# A nanobody against a Chloroflexota phosphoesterase domain

One serine sits in a short loop on our target, with helical stretches of leucine, isoleucine and arginine nearby. The target is a calcineurin-like phosphoesterase domain-containing protein from a Chloroflexota bacterium, and our binder is a nanobody of 118 residues.

Here is the target: MADDLHLVDYGLFGVGALRFARDRPNTEVLLGNHEVAMLWALRDQTRIGWWISIGGQRHDLDELRKDEPLQQWVRERPALVKLSDGTLVQHCGNDAYLRIGSAVDSINQGVKELLQSGDEPLLWDLLSSANIFETQPARLDRYLELMQGRRVVFGHKPHGGSKAMRYHGGKAINFDGGLSTSHRLYRRGAPPAASVGPLDP

And here is the starting nanobody: EVQLVESGGGLVQAGGSLRLSCAASGSNYKPFLQRWYRQAPGKQRELVASISMFGGPDYVDSVKGRFTISRDNAENTLYLQMNSLKPEDTAVYYCWDIDMYNLDVDYWGQGTQVTVSS

A model of the two together, with the target as the first chain:
Amino acid sequence: MADDLHLVDYGLFGVGALRFARDRPNTEVLLGNHEVAMLWALRDQTRIGWWISIGGQRHDLDELRKDEPLQQWVRERPALVKLSDGTLVQHCGNDAYLRIGSAVDSINQGVKELLQSGDEPLLWDLLSSANIFETQPARLDRYLELMQGRRVVFGHKPHGGSKAMRYHGGKAINFDGGLSTSHRLYRRGAPPAASVGPLDP
Amino acid sequence: EVQLVESGGGLVQAGGSLRLSCAASGSNYKPFLQRWYRQAPGKQRELVASISMFGGPDYVDSVKGRFTISRDNAENTLYLQMNSLKPEDTAVYYCWDIDMYNLDVDYWGQGTQVTVSS
Repeated sequence: MADDLHLVDYGLFGVGALRFARDRPNTEVLLGNHEVAMLWALRDQTRIGWWISIGGQRHDLDELRKDEPLQQWVRERPALVKLSDGTLVQHCGNDAYLRIGSAVDSINQGVKELLQSGDEPLLWDLLSSANIFETQPARLDRYLELMQGRRVVFGHKPHGGSKAMRYHGGKAINFDGGLSTSHRLYRRGAPPAASVGPLDP
Repeated sequence: EVQLVESGGGLVQAGGSLRLSCAASGSNYKPFLQRWYRQAPGKQRELVASISMFGGPDYVDSVKGRFTISRDNAENTLYLQMNSLKPEDTAVYYCWDIDMYNLDVDYWGQGTQVTVSS
């Protein structure tokens, strides 16, 4: 079932990398702040500054404008997922999603609504806020309780090369640098796959 | 001091409807992640529905389509409209919220009994 999916934490820059991730079998790609910025800049020229400021390239906007199926696929990406073992996988290691829900489906629906026509500053905050779970175990414990999750796996604009860091007995795992910049998918021997949560019990 | 007080419970025949209210009081209370829970005799307390500060409602599968959570910010009141009630909905219903500035502090009502006769 869905537990065999390779999960790629956000961080892909560029349309070629998005197409590569989309076309990989058993792979789930999360919506991240770079994808949101790209979609906003596609729709609204005043947002190109945001896109460029986070490392985006104008030619990727030109390519995305020509690829409506890819645009729609990006808009449909979940903000977070919960694996069958109770592992939450999300972009930022914090509890900001509680402002829009405490269940994966309602949070993902809320993010889609914010992306479409809602409070754009709130959406940016949800996807770009600092990690706190490494240093605030009480917040982490409460988040896991409210989300009915076992642990949380997150990245923060992965840059490649770094190994995962485990915190608080494995309740928080930061895969920063491991998920996106090298197009690495942690799929071998791992259900669920790319996010490496179950790869490293 | 924050207080949550439920009302609107009672005895109803299967297929009937009830509307629960949760009145909140307290000088600094701000609704954040409001929920209804229920607890049947001999069972663990379970989530029924939630509605967060900026999001829409969420429901457990067993009540989807029958229950509606809502709130009235002007009256500082949370509601649960329960339609098409079934005997398995019999429980004490609790409203709940969490302090948005300190997630270790949560607020519980005292509960209101809902009994659905077959």

Every structure and binding outcome we will see is computed, and none is measured. Numbering runs sequentially along each chain, without an antibody scheme.

That serine is the target's Ser102. The nanobody's CDR1 reaches it, CDR2 lies along target residues 99 to 106, and CDR3 meets the helix carrying Arg142 and Leu146. Each round changes the nanobody, and we compare the result with the best design so far, which I call the template.

## CDR1 and CDR2 around the target's Ser102 and Arg99

We begin with Arg35Glu/Phe54Leu. In CDR1, Arg35 hydrogen-bonds to the target's Ser102 and the backbone of Leu146. In CDR2, Phe54 lies against the target's Arg99 and Leu122, with a backbone hydrogen bond to Arg99. Once these changes are made, the predicted interaction is severely undermined, and we keep the template. No reliable complex emerges. Glutamate cannot donate hydrogen bonds as arginine does, which may matter, but two things have changed at once.

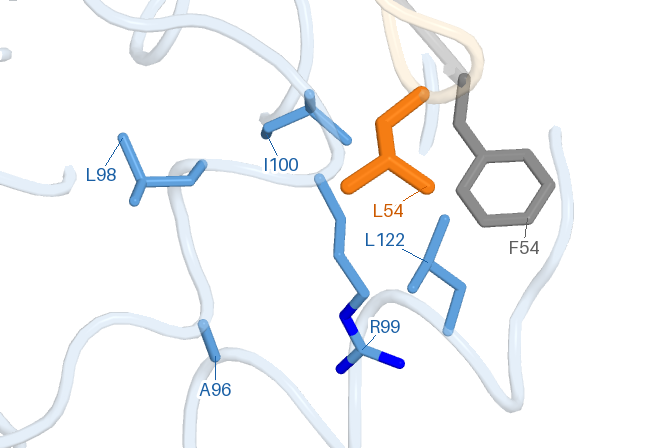
Phe54Leu is laid onto the template's pose near the target's Arg99, Ile100 and Leu122, with the old side chain gray, the new one orange and target residues blue. The close-ups each come from a single predicted structure, whose polar contacts are dashed; the text follows the consensus of the predictions, so the two can differ.

Next is Met53Tyr, at a CDR2 residue that only grazes the target's Arg99. Binding-wise, the variant is predicted to be badly impaired, so the template stays. It finds no convincing placement, and so faint an original contact does not tell us why.

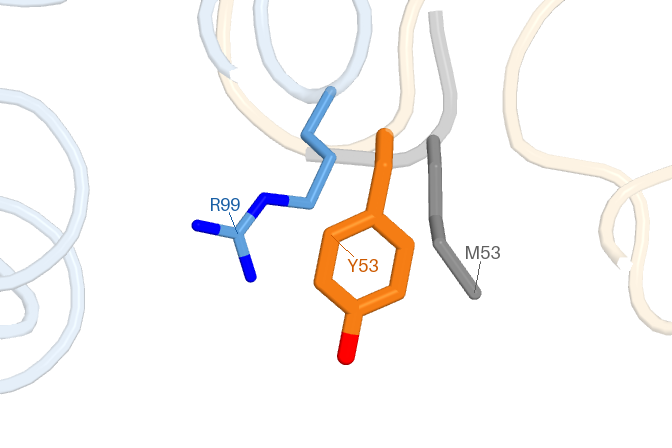
Met53Tyr is laid onto the template's pose beside the target's Arg99.

Now take Leu33Ile/Arg35Phe/Asp104Thr. Leu33 rests on the target's Ser102 and Leu146, Arg35 hydrogen-bonds to both, and Asp104 in CDR3 brushes Ala138 and Arg142. Should these be adopted, the target is expected to be held far more weakly, so we leave them. The binding mode is uncertain. Phenylalanine cannot supply arginine's hydrogen bonds, though either companion could share the blame.

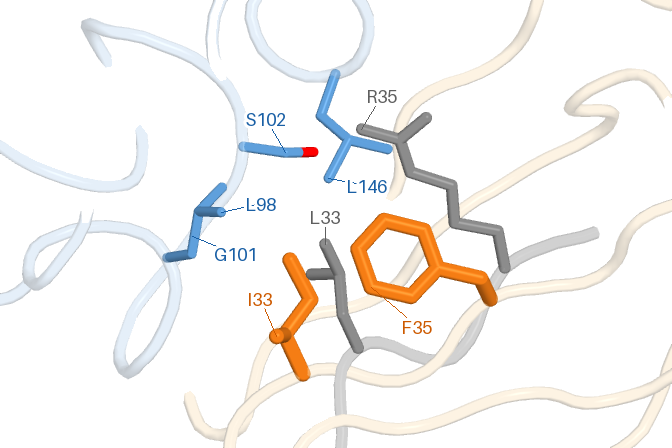
Leu33Ile and Arg35Phe are shown with the target's Leu98, Ser102 and Leu146.

Round four combines Met53Tyr/Phe54Leu/Pro57Ile. Met53 and Phe54 face the target's Arg99, while Pro57 has no lasting contact. With all three made, the predicted interaction is strengthened, and this becomes the template.

Tyr53 now lies against Arg99. Leu54 keeps the backbone bond and packs on Arg99 and Ile100, and Ile57 just reaches Ser106. Nearby, the binder's Ser52 gains contact with Gly101, its Gly56 bonds backbone to backbone with Ile100, and its Asp58 bonds to the backbone of Ser102. The loop seems to settle more closely, perhaps helped by losing the rigid proline. We cannot single out a cause, but notice that the tyrosine that hurt alone is accepted in this company.

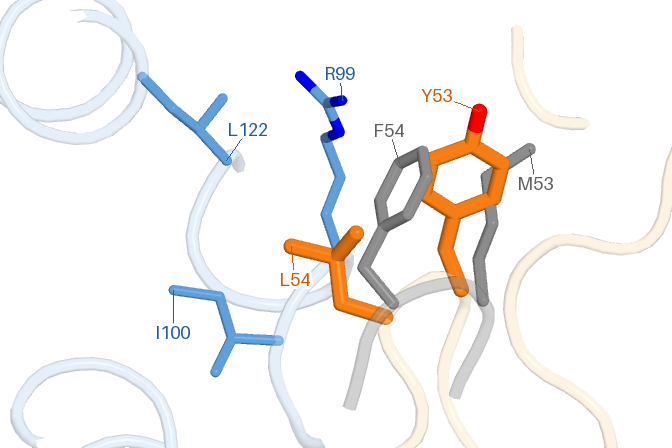
Phe54Leu and Met53Tyr appear with the target's Arg99, Ile100 and Leu122.

## CDR3 and the Arg142 helix

Asp104Ala trims a residue that only skims the target's Ala138 and Arg142. Predicted binding is improved, and we carry the alanine forward. It still just touches Arg142, so the contacts offer little explanation. Possibly the aspartate was partly shielded from water without a good bond in return.

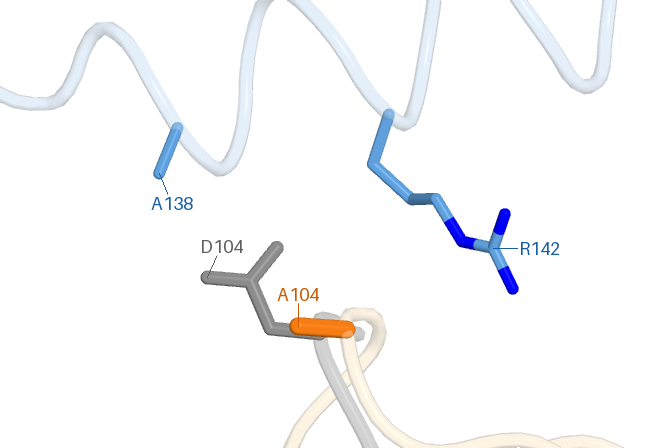
Asp104Ala is shown beside the target's Ala138 and Arg142.

Then comes Ser52Ile/Trp96Tyr. Ser52 hydrogen-bonds to the target's backbone at Arg99 and Ile100 and nestles against Ile100 and Gly101, while Trp96 in CDR3 covers Leu146. Should we adopt the pair, the modelled hold is much weaker, so the template stands. No dependable pose appears. A branched isoleucine may crowd the target's backbone, and tyrosine may cover Leu146 less well.

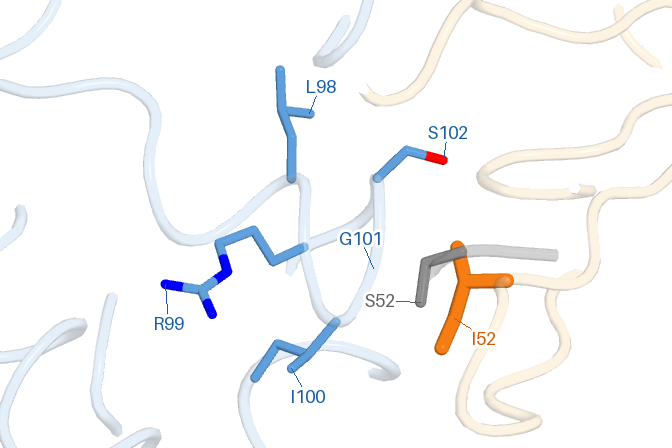
Ser52Ile is drawn against target residues Leu98 through Ser102.

## Along the target's Arg99 to Ser106 stretch

Asp58His changes a CDR2 residue that hydrogen-bonds to the target's Ser102 backbone and Ser106, and touches Ala103. Once it is made, the predicted interaction is sharply undermined, and we keep aspartate. Histidine retains only the Ala103 contact, and the binder's Ser52 loses Gly101. A compact carboxylate probably accepts these hydrogen bonds in a geometry the ring cannot match.

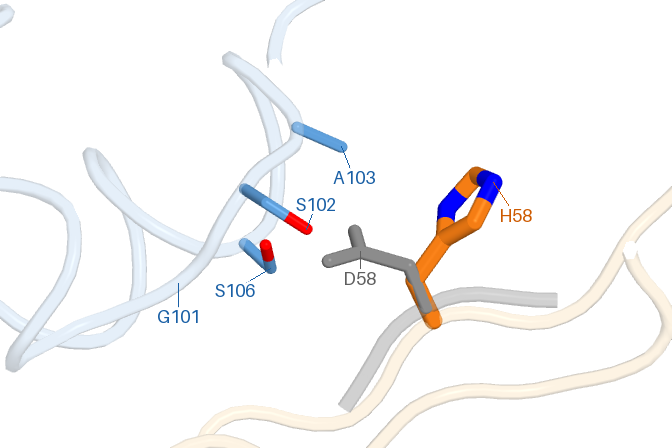
Asp58His is shown with the target's Ser102, Ala103 and Ser106.

Consider Ser52Tyr/Tyr53Arg/Leu54Tyr. Ser52 and Leu54 both bond to the target's backbone, and Tyr53 leans on Arg99. For binding, this variant is computed to be greatly impaired, and it is set aside. It has no trustworthy pose. Two new rings may overfill the space, and an arginine facing Arg99 may add repulsion.

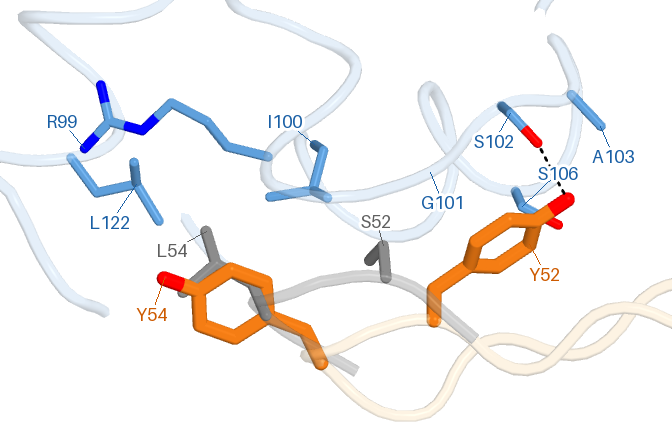
Ser52Tyr and Leu54Tyr appear with the target's Arg99, Ile100, Gly101 and Leu122.

Arg35Tyr tests, by itself, the residue linking the target's Ser102 and Leu146. With tyrosine here, the target is expected to be held far more weakly, so arginine stays. The complex is left unresolved. Presumably one hydroxyl on a rigid ring cannot replace a flexible side chain with several hydrogen-bond donors.

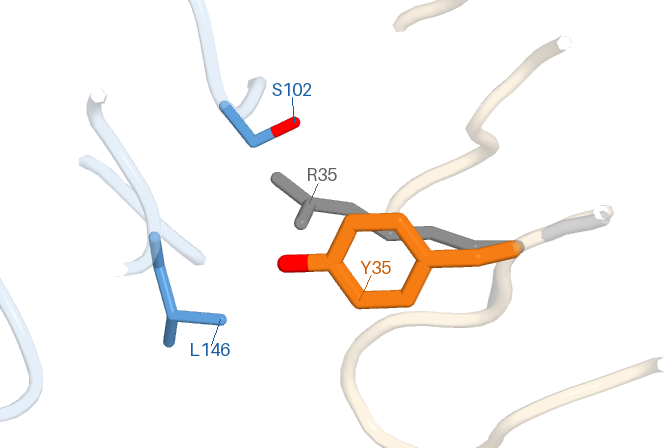
Arg35Tyr is laid onto the template's pose by the target's Ser102 and Leu146.

Round ten is Arg35Lys/Leu54Glu, changing that same arginine and the leucine on the target's Arg99 and Ile100. Once both are made, the modelled interaction is heavily undermined, and the template remains.

Glu54 keeps the backbone bond and packing, reaches Leu122 and forms a salt bridge with Arg99, while the binder's Ile98 gains contact with Arg142. But Lys35 bonds only to Ser102, the binder's Leu33 loses Ser102 and Leu146, and Ser52 loses Gly101. Positive charge alone may be insufficient at 35, or glutamate may sit poorly among hydrophobic neighbours. Either way, a new salt bridge does not guarantee a better design.

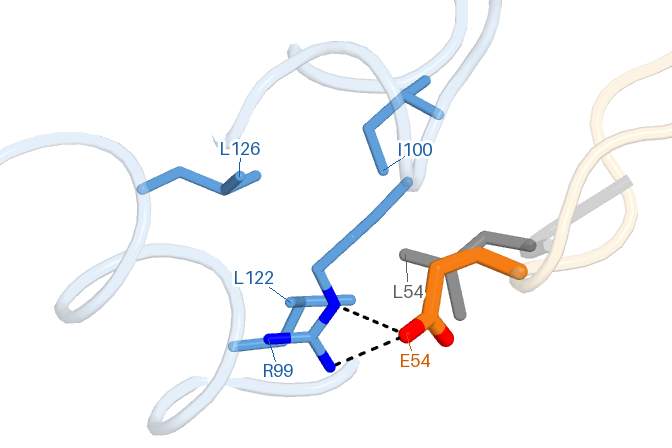
Leu54Glu is shown among the target's Arg99, Ile100, Leu122 and Leu126.

Next we have Tyr53Phe/Asp58Gln, at the ring on the target's Arg99 and the carboxylate bonded to Ser102 and Ser106. Binding is predicted to be much impaired, and neither is kept. There is no firm pose to inspect. Glutamine is longer and uncharged, so it may miss aspartate's bonds, although the lost tyrosine hydroxyl could also count.

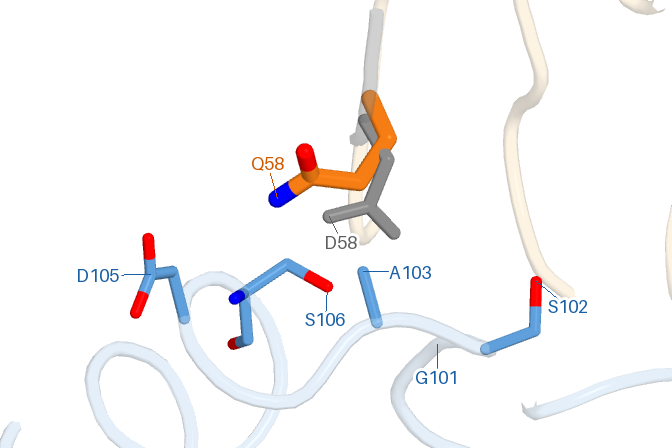
Asp58Gln appears beside the target's Ser102, Ala103 and Ser106.

## The hydrophobic contacts around Leu98 and Leu146

Leu33Gly/Ala104Arg alters the leucine on the target's Ser102 and Leu146 and the alanine at the edge of Arg142. Should both go in, the predicted grip is far weaker, so we stay with the template. The nanobody has no clear docking position. Glycine likely leaves a gap, and the new positive charge comes near the target's Arg139 and Arg142.

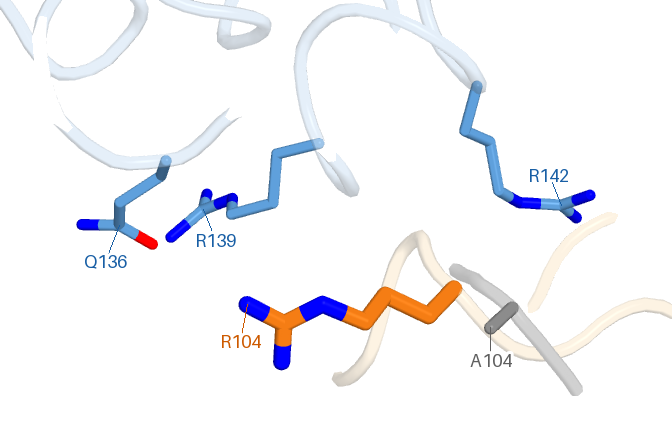
Ala104Arg is shown with the target's Gln136, Arg139 and Arg142.

Now Phe32Leu/Ser52Ala. Phe32 in CDR1 sits on the target's Leu98 and Arg99, and Ser52 bonds to the backbone of Arg99 and Ile100. Once these are made, the computed interaction is strengthened, and we have a new template.

Leu32 keeps both contacts. Ala52 gives up the hydrogen bonds yet still fits against Ile100 and Gly101. The binder's Ser50 gains a hydrogen bond to Ser102, while Tyr53 eases away from Arg99. This suggests that small size matters more than a hydroxyl at 52, though we cannot divide the credit between the two changes.

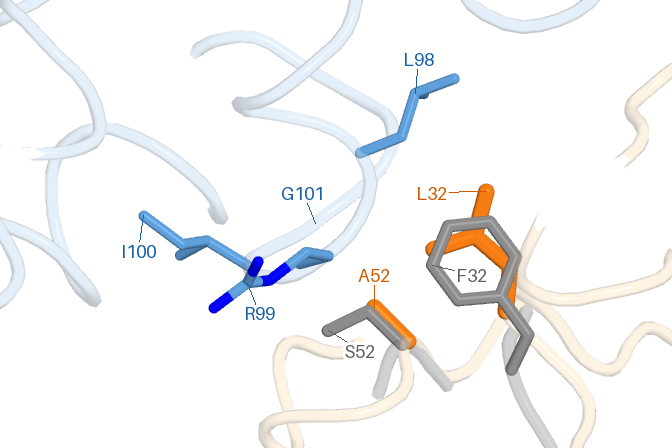
Ser52Ala and Phe32Leu appear with the target's Leu98, Arg99, Ile100 and Gly101.

Arg35Leu puts a hydrophobic side chain where arginine bonds to the target's Ser102 and Leu146. In predicted binding, the variant is severely impaired, and we retain arginine. Leu35 hardly reaches Leu146, and the binder's Trp96 loses that contact. The binder's Ile98 picks up Leu146, and its Leu103 picks up Leu98 and Arg139, but this packing apparently cannot make up for the two hydrogen bonds.

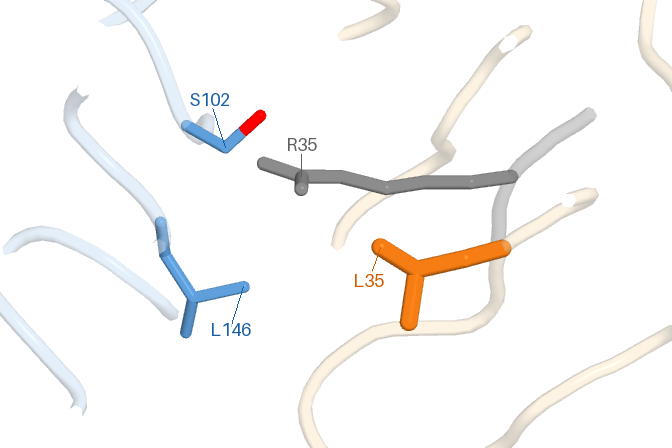
Arg35Leu is shown with the target's Ser102 and Leu146.

## The CDR2 turn and the CDR3 flank

In Tyr53Arg/Gly56Asn/Asp106Asn, the tyrosine grazes the target's Arg99, the glycine bonds to the backbone of Ile100, and the aspartate forms a salt bridge with Arg142. Should these be adopted, we expect a much weaker hold, so the template is unchanged. No credible complex forms in the model. The lost salt bridge, charge repulsion and a crowded turn are all plausible causes.

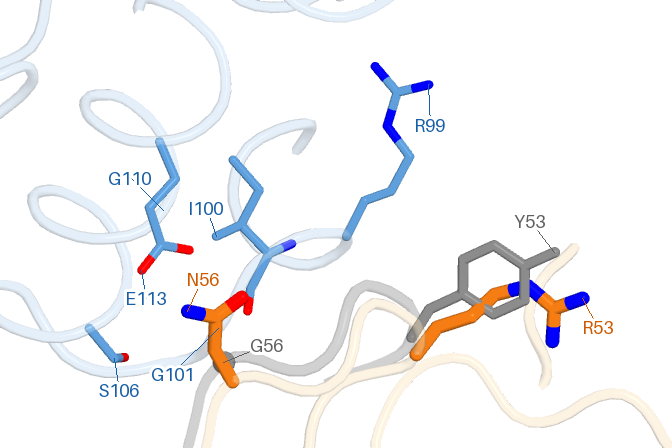
Gly56Asn and Tyr53Arg are drawn near the target's Arg99, Ile100 and Ser106.

Gly56Ser/Asp58Tyr changes that glycine again, along with the aspartate bonded to the target's Ser102 and Ser106. With both made, the predicted interaction is greatly undermined, and we discard them. Ser56 touches Ile100 without the backbone bond, and Tyr58 merely brushes Ser106. The binder's Ser50 loses Ser102, Ala52 loses Gly101, and Leu33 trades Leu146 for Gly101, while Tyr53 returns to Arg99. The loop's hydrogen-bond network seems to unravel.

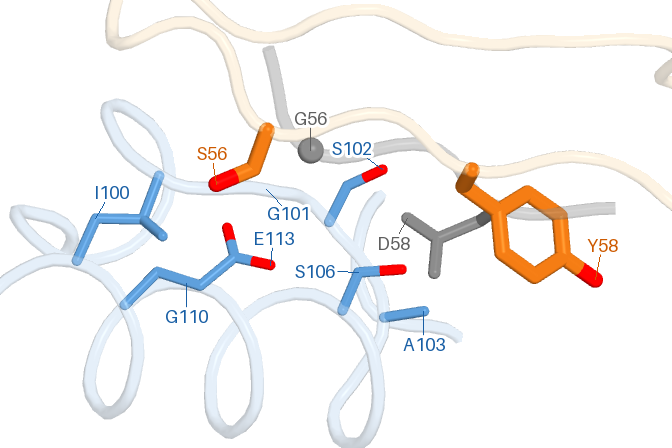
Asp58Tyr and Gly56Ser appear with the target's Ile100, Ser102, Ala103 and Ser106.

Leu32Thr/Leu54Ile/Leu103Thr replaces three leucines. Leu32 contacts the target's Leu98 and Arg99, Leu54 contacts Arg99 and Ile100, and Leu103 lies on Asp95 and Arg142, bonding to the latter through its backbone. Binding-wise, the model finds this variant far poorer, and the template stays.

Thr32 and Ile54 keep their contacts, Ile54 adds Leu122, and the binder's Met100 gains Leu98 and Arg142. However, Thr103 makes no stable contact, and Asp58 loses its bond to the Ser102 backbone. The short threonine at 103 is a reasonable suspect, though it is not tested alone.

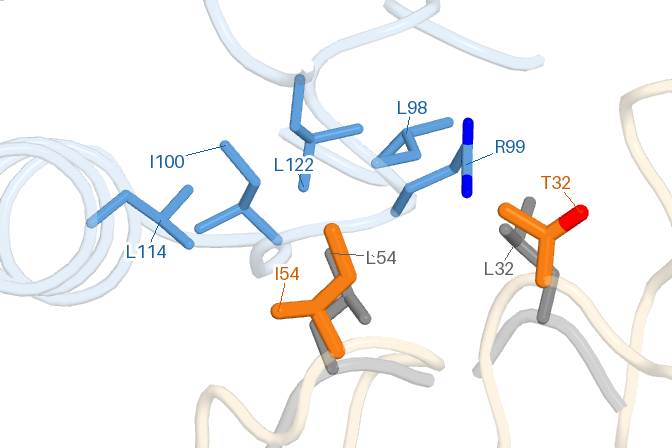
Leu54Ile and Leu32Thr are shown with the target's Leu98, Arg99, Ile100 and Leu122.

## What this target wants

The best design overall carries Phe32Leu/Ser52Ala/Met53Tyr/Phe54Leu/Pro57Ile/Asp104Ala. It is predicted to bind far better than the start, with a confidently modelled interface.

Its sequence is: EVQLVESGGGLVQAGGSLRLSCAASGSNYKPLLQRWYRQAPGKQRELVASIAYLGGIDYVDSVKGRFTISRDNAENTLYLQMNSLKPEDTAVYYCWDIDMYNLAVDYWGQGTQVTVSS

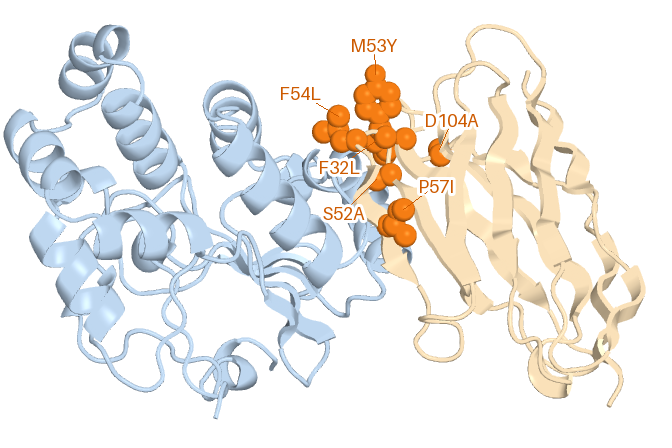
The whole final complex shows the target in pale blue and the nanobody in pale orange, with side chains that differ from the start as orange spheres.

Above all, the predictions favor hydrogen bonds around the target's Ser102. They want arginine at binder position 35, reaching across to the Leu146 backbone, and aspartate at 58, reaching Ser106, with Ser50 alongside. Every variant replacing Arg35 or Asp58 fares much worse, including single changes at each.

Along the target's Leu98 to Gly101, they favor leucines at binder positions 32 and 54, a small residue at 52 and glycine at 56, letting the backbones pair closely. Tyr53 and Ile57 are supported only as a package with Leu54.

On the other helix, the favored design covers the target's Leu146 with Leu33 and Trp96, and meets Arg142 with Leu103 and Asp106, with alanine at 104. Of these, only the alanine is tested alone.

Finally, the combined changes suggest avoiding bulk at 52 and 56, positive charges facing the target's arginines, and new packing or salt bridges that come at the cost of the hydrogen bonds around Ser102.